# Mutations in a nanobody modeled against a HicA family toxin

The target was a HicA family toxin of a type II toxin-antitoxin system from Methanosarcinaceae: MRYKCREIEHALKKKGFVEIRSHNHKKFYFQNRSGRFPIKTITSHSNPEYSGILLSQLIHQLHLSPEQFHDLIQCPLSKEKLEEIYVSKFSK

The starting nanobody, numbered sequentially like the target, was: QVQLQESGGGLVQAGGSLRLSCAASGSLSNVEQSGWYRQAPGKQRELVAAILSDGETFYANSVKGRFTISRDNAANTVYLQMNSLKPEDTAVYYCNVDRFDDDDDNDDYWGQGTQVTVSS

In silico complex, binder last:
């Protein structure tokens, strides 16, 4: 699998991640109406495409399978389904 | 700019307890998230527990009910109380702090890790 950095960033923002910029990278945190979750990742424009180990690390930080990540990027995975996944993985 | 030092690891028998501490060299007042991750040999680093700026806590399902994360802002320290330890909890435990910086630098800080070994 191979994805452009912009593709990943666009999909994350559409699906409930909040972007925080710094001069070296962008951080993304997931949140919903109830608050923030402990799910975060970073992207860097020095990496215009993600594949291999870098992509594997990013997907792991998002707590998703490669298939779920593909569905997040290609749109079948809705924001509501993503919320359900994260609620099921982390308990208070 | 912020240095994190973990302590409290060691060798313990199954069913035992350990308390991990993570001392920060700087203020934790602007910390968005503090947490503990662990990495067993040959595996990727996994989130174990997190505490957010509003005090909300989260636990991986494998540790829920056995581990408790807490934070003492006056002491600039994050704790992980680990009870009812199992051999499957054997790993290097890493402290993580994610904070905002006033100069628009959102730094993600990691400690060097502390070994926890649970024998049967």
């Amino acid at each position: 699998m191979r994805y452009k950095c912009r593709e990943i960033e666009h999909a994350l923002k559409k699906k409930g991640f909040v972007e925080i910029r710094s001069h070296n990278h962008k951080k993304f945190y997931f949140q919903n109406r109830s608050g923030r979750f402990p799910i975060k990742t970073i992207t860097s424009h020095s990496n215009p495409e993600y594949s291999g180990i870098l992509l594997s690390q990013l997907i792991h930080q998002l707590h998703l399978s490669p298939e779920q990540f593909h569905d997040l990027i290609q749109c079948p995975l809705s924001k509501e389904k993503l919320e359900e996944i994260y609620v099921s993985k982390f308990s208070k | 700019q912020v240095q994190l030092q973990e302590s409290g690891g060691g060798l313990v028998q199954a069913g035992g307890s350990l308390r991990l501490s993570c001392a920060a060299s700087g203020s934790l007042s602007n910390v968005e998230q503090s947490g503990w991750y662990r990495q067993a040999p040959g595996k990727q680093r996994e989130l174990v527990a997190a505490i957010l700026s509003d005090g909300e806590t989260f636990y991986a399902n494998s540790v829920k009910g056995r581990f408790t994360i807490s934070r003492d802002n006056a002491a600039n320290t994050v704790y992980l109380q680990m009870n009812s330890l199992k051999p499957e909890d054997t790993a290097v435990y890493y402290c993580n702090v994610d904070r905002f910086d006033d100069d628009d630098d959102n730094d993600d800080y990691w400690g060097q890790g502390t070994q926890v070994t649970v024998s049967s």

All structures and binding effects described here were computed, and none has been tested by experiment.

1. T57E, F58A and D105P together sent computed binding far down, leaving no reliable complex. In the parent (the best design so far), CDR2 residue F58 lay against target F37, P38 and K92, whereas T57 only grazed the target and D105 made no lasting contact. Losing the ring was the likeliest cause, though it was not isolated.

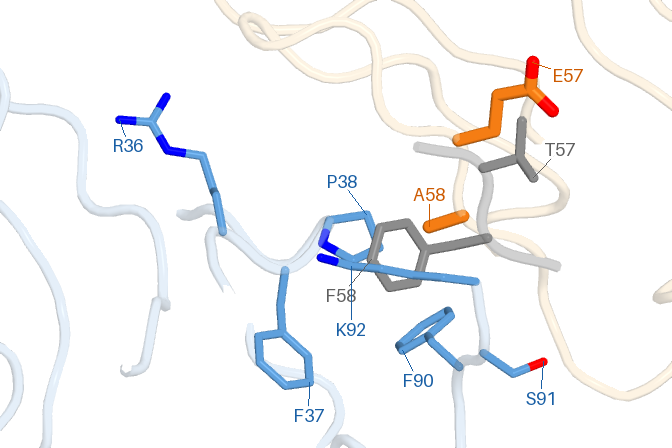
F58A and T57E near target F37, P38 and K92, with old side chains gray, new ones orange and target residues blue. Throughout, dashed lines are the polar contacts of just the one model drawn; only those that persist from model to model count as bonds in the text.

2. With E32Y, A50F and D98W, the nanobody was much less likely to bind, by the model, and found no dependable pose. The mutations removed salt bridges from CDR1 E32 to target R36 and from CDR3 D98 to target K27 and K40. Phenylalanine may also have crowded target P38, which A50 already touched.

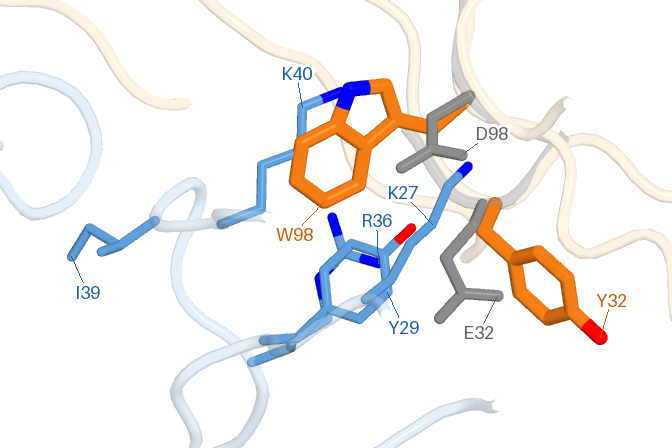
D98W and E32Y overlaid on the parent's pose, near target K27, R36 and K40.

3. L52I, Y59Q and D107S were predicted to be harmless but no help, so the parent stayed. I52 still leaned on target R36, and S107 gained a hydrogen bond to target K27. Position 59 bonded to target S91 backbone to backbone, which probably explained why it tolerated a different side chain.

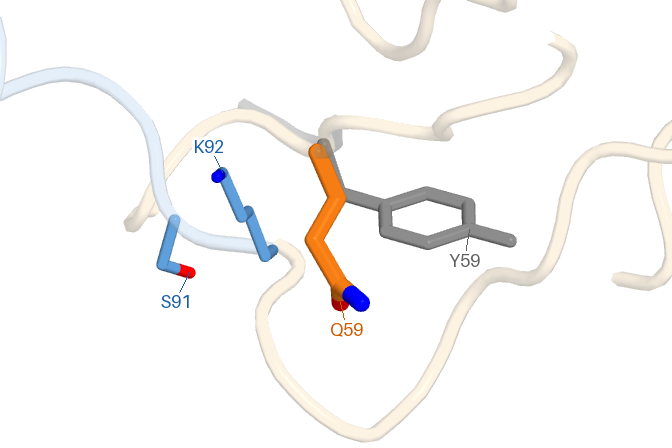
Y59Q beside target S91 and K92.

4. The A50V, E56W and Y59L mutant was expected to be a far weaker binder and could not be placed with confidence. Tryptophan could not replace the salt bridge between E56 and target K92, and valine added bulk beside target P38. Either might have unsettled CDR2.

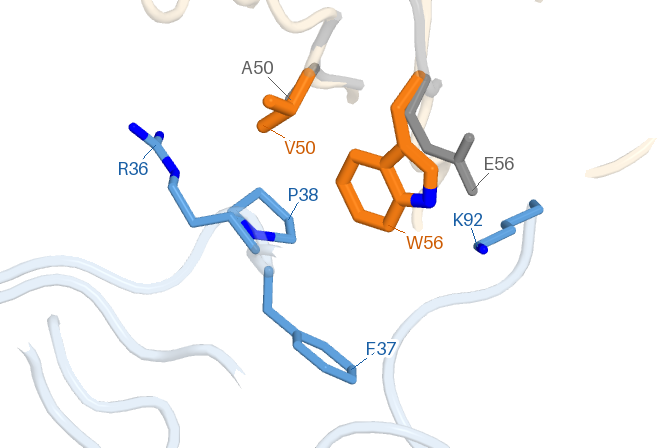
E56W and A50V overlaid on the parent's pose, near target P38 and K92.

5. Combining L52V, F58E and D108F cut computed binding sharply, and no convincing complex emerged. The mutant shortened the side chain against target R36, put a charge where a ring had met target F37 and P38, and gave up the salt bridge from CDR3 D108 to target K40. These effects could not be separated.

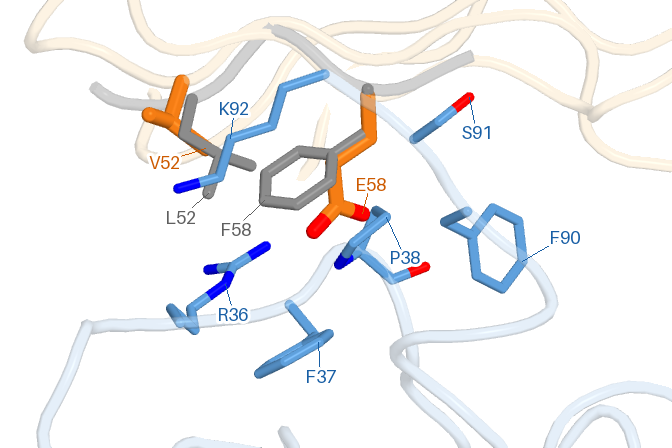
F58E and L52V overlaid on the parent's pose, near target R36, F37 and P38.

6. F58L with Y59R was predicted to be harmful. R59 kept the backbone bond to target S91, but L58 reached only target P38, losing F37 and K92. Leucine was hydrophobic enough, but apparently lacked the broad face of the ring.

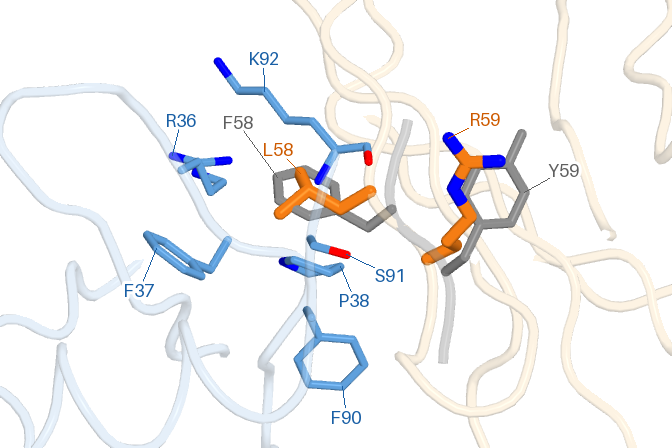
F58L and Y59R near target F37, P38, S91 and K92.

7. D98F, F100L and D102E raised computed binding, and this CDR3 mutant became the parent. F98 traded the aspartate's salt bridges and its hydrogen bond to target Y29 for packing against target K40 and I42. L100 kept target I20 and added K27 and Y29, while E102 only brushed the target. Lysines have long aliphatic stems, so this basic strand surface plausibly suited nonpolar partners, although no single mutation could be credited.

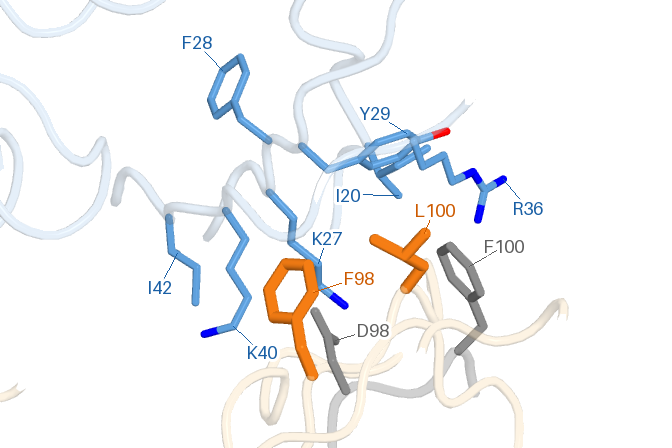
D98F and F100L among target I20, K27, Y29, K40 and I42.

8. F58L alone made the new parent far less likely to bind, by the model, with no trustworthy pose. F58 had been touching target F37, P38, F90 and K92. This mutant isolated the position and suggested that the aromatic ring anchored CDR2.

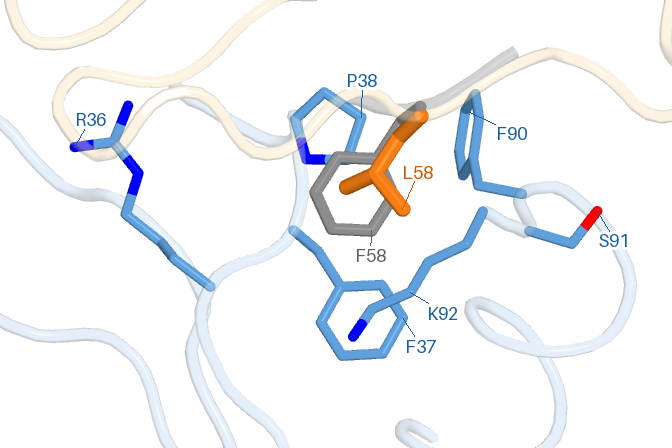
F58L near target F37, P38, F90 and K92.

9. The pair T57L and D108L was predicted to be very harmful, and the model settled on no clear complex. T57 had only skimmed target K92, so the obvious loss was the salt bridge from D108 to target K40. An effect of L57 on the shape of CDR2 remained possible.

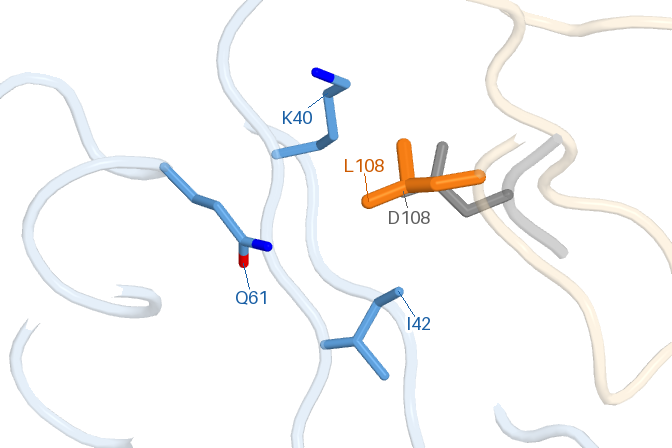
D108L near target K40, I42 and Q61.

10. R99Y gave what was expected to be a stronger binder and was carried forward. Both residues bonded to target K27 through their backbone, so direct contacts did not explain the gain. Elsewhere, nanobody Q33 and N106 picked up hydrogen bonds to target P38 and K27, respectively, while A50 and F58 lost some packing. Removing a positive charge near a basic target, or reshaping CDR3, may have helped.

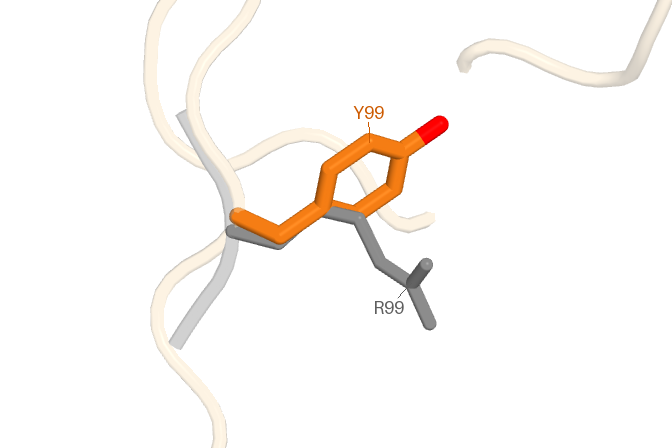
R99Y, with no target residue close enough to be drawn.

11. After E32Q, computed binding went down. Glutamine still rested against target R36 but could not form the salt bridge, and the return of packing at nanobody A50 and F58 did not compensate. Since the two side chains were nearly the same shape, the negative charge was probably what mattered.

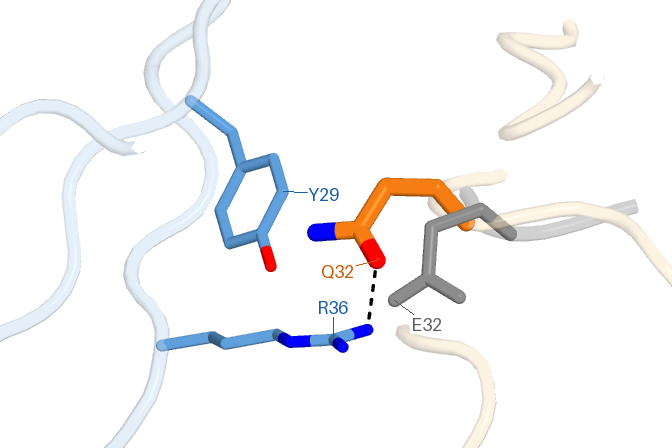
E32Q beside target Y29 and R36.

12. The S53A and D108W mutant was more likely to bind, by the model, and replaced the parent. Position 53 in CDR2 made no persistent contact either way. W108 gave up the salt bridge to target K40 and lay against K40 and Q61 instead. That lysine lost its hydrogen bond to nanobody N96 but gained one from Q33 and a salt bridge from E32. The large indole may have repaid the lost charge in a way leucine and phenylalanine could not, but each of these came with other mutations.

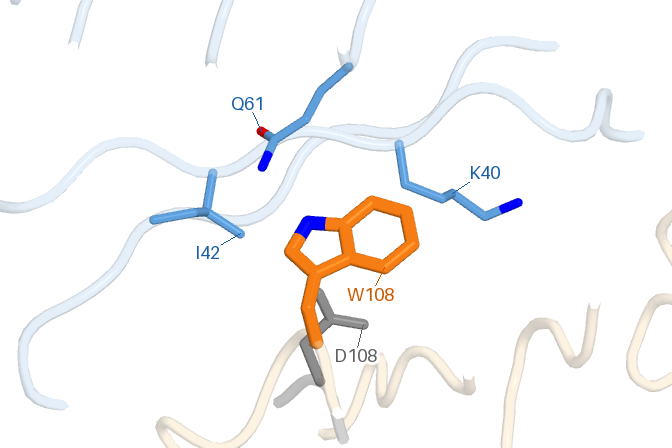
D108W near target K40, I42 and Q61.

13. F58E plus L100W lowered computed binding steeply and yielded no credible pose. Glutamate again replaced the ring lying against target P38, F90 and K92, which might alone have accounted for the drop. Whether tryptophan could fit where L100 met target I20, K27 and Y29 stayed unresolved.

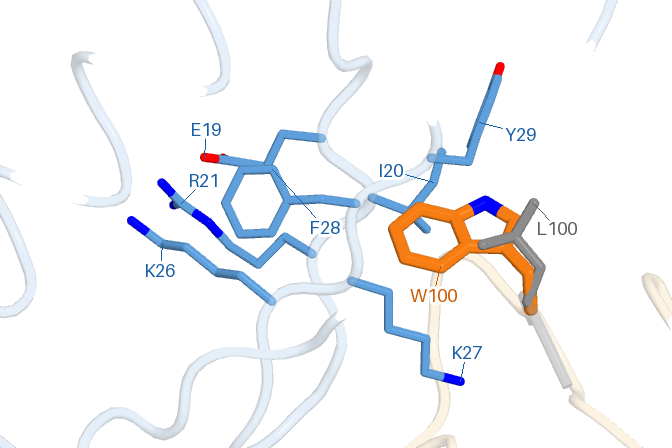
L100W overlaid on the parent's pose, near target I20, K27 and Y29.

14. With F58V and D105S, the design was expected to be a much weaker binder. V58 retained only target P38. D105, idle in the starting design, by now sat in a web of hydrogen bonds with target S22, H23, N24 and H25, whereas serine held no stable contact. A carboxylate can accept hydrogen bonds from several directions, which a lone hydroxyl presumably could not match. Both losses may have contributed.

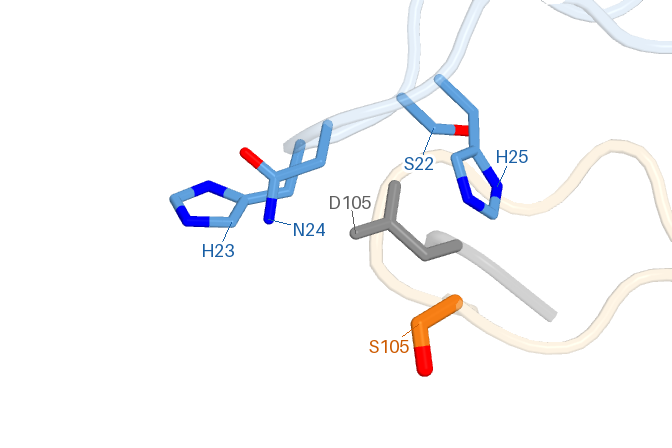
D105S beside target S22, H23, N24 and H25.

15. Y59R, Y99Q and D104L were together predicted to be strongly harmful. R59 and Q99 preserved their backbone bonds, but L104 lost those that D104 had made to target S22 and K27. Neighboring D105 also lost hydrogen bonds to target S22 and H23. The CDR3 tip seemed to have loosened, despite a new salt bridge from D107 to target K27.

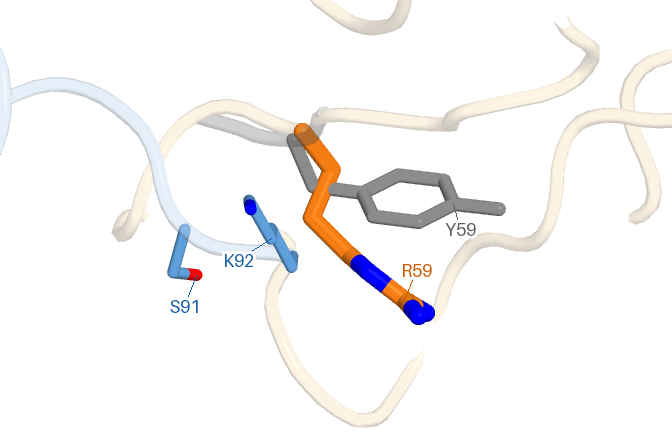
Y59R beside target S91 and K92.

16. Y99L and E102D left the nanobody less likely to bind, by the model. L99 kept the backbone bond to target K27, but the shorter D102 no longer reached target I20. Nanobody D104 lost its bond to target S22, and D105 let go of target H23. Both mutants that replaced Y99 thus weakened these contacts, hinting that tyrosine supported the loop indirectly.

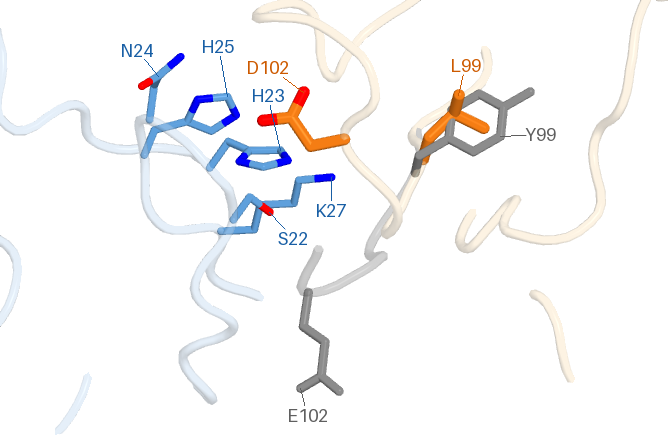
E102D and Y99L near target S22, H23 and K27, with the parent overlaid on the mutant's pose.

The best design was mutant 12, which carried S53A, D98F, R99Y, F100L, D102E and D108W. It had a confidently modeled interface and was expected to be a far stronger binder than the start.

Its sequence was: QVQLQESGGGLVQAGGSLRLSCAASGSLSNVEQSGWYRQAPGKQRELVAAILADGETFYANSVKGRFTISRDNAANTVYLQMNSLKPEDTAVYYCNVFYLDEDDDNDWYWGQGTQVTVSS

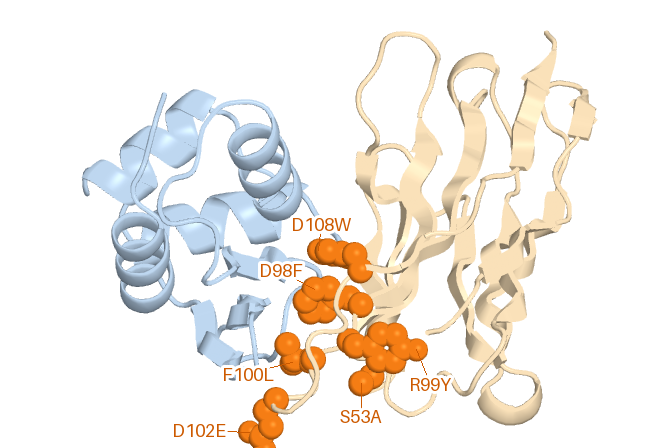
The final complex, with the target pale blue, the nanobody pale orange and side chains that differ from the start as orange spheres.

For this target, the predictions favored a binder with phenylalanine at 58, against target P38, F90 and K92, and glutamate at 32, paired with target R36 and K40. Both were supported by single mutations, as was tyrosine over arginine at 99. On evidence from combined mutations, they also favored nonpolar F98, L100 and W108 over the target surface around I20, K27, K40, I42 and Q61, and an acidic CDR3 tip, with E102, D104 and D105 along target residues 20 to 27. Nanobody position 59 bonded through its backbone and accepted glutamine, while framework residues Q44, R45, L47, N61 and K64 made contacts but were never varied.

The clearest things to avoid were replacing F58 with a smaller or charged residue and neutralizing E32. Enlarging A50 and replacing E56 or T57 also looked risky, although none of these was tried alone.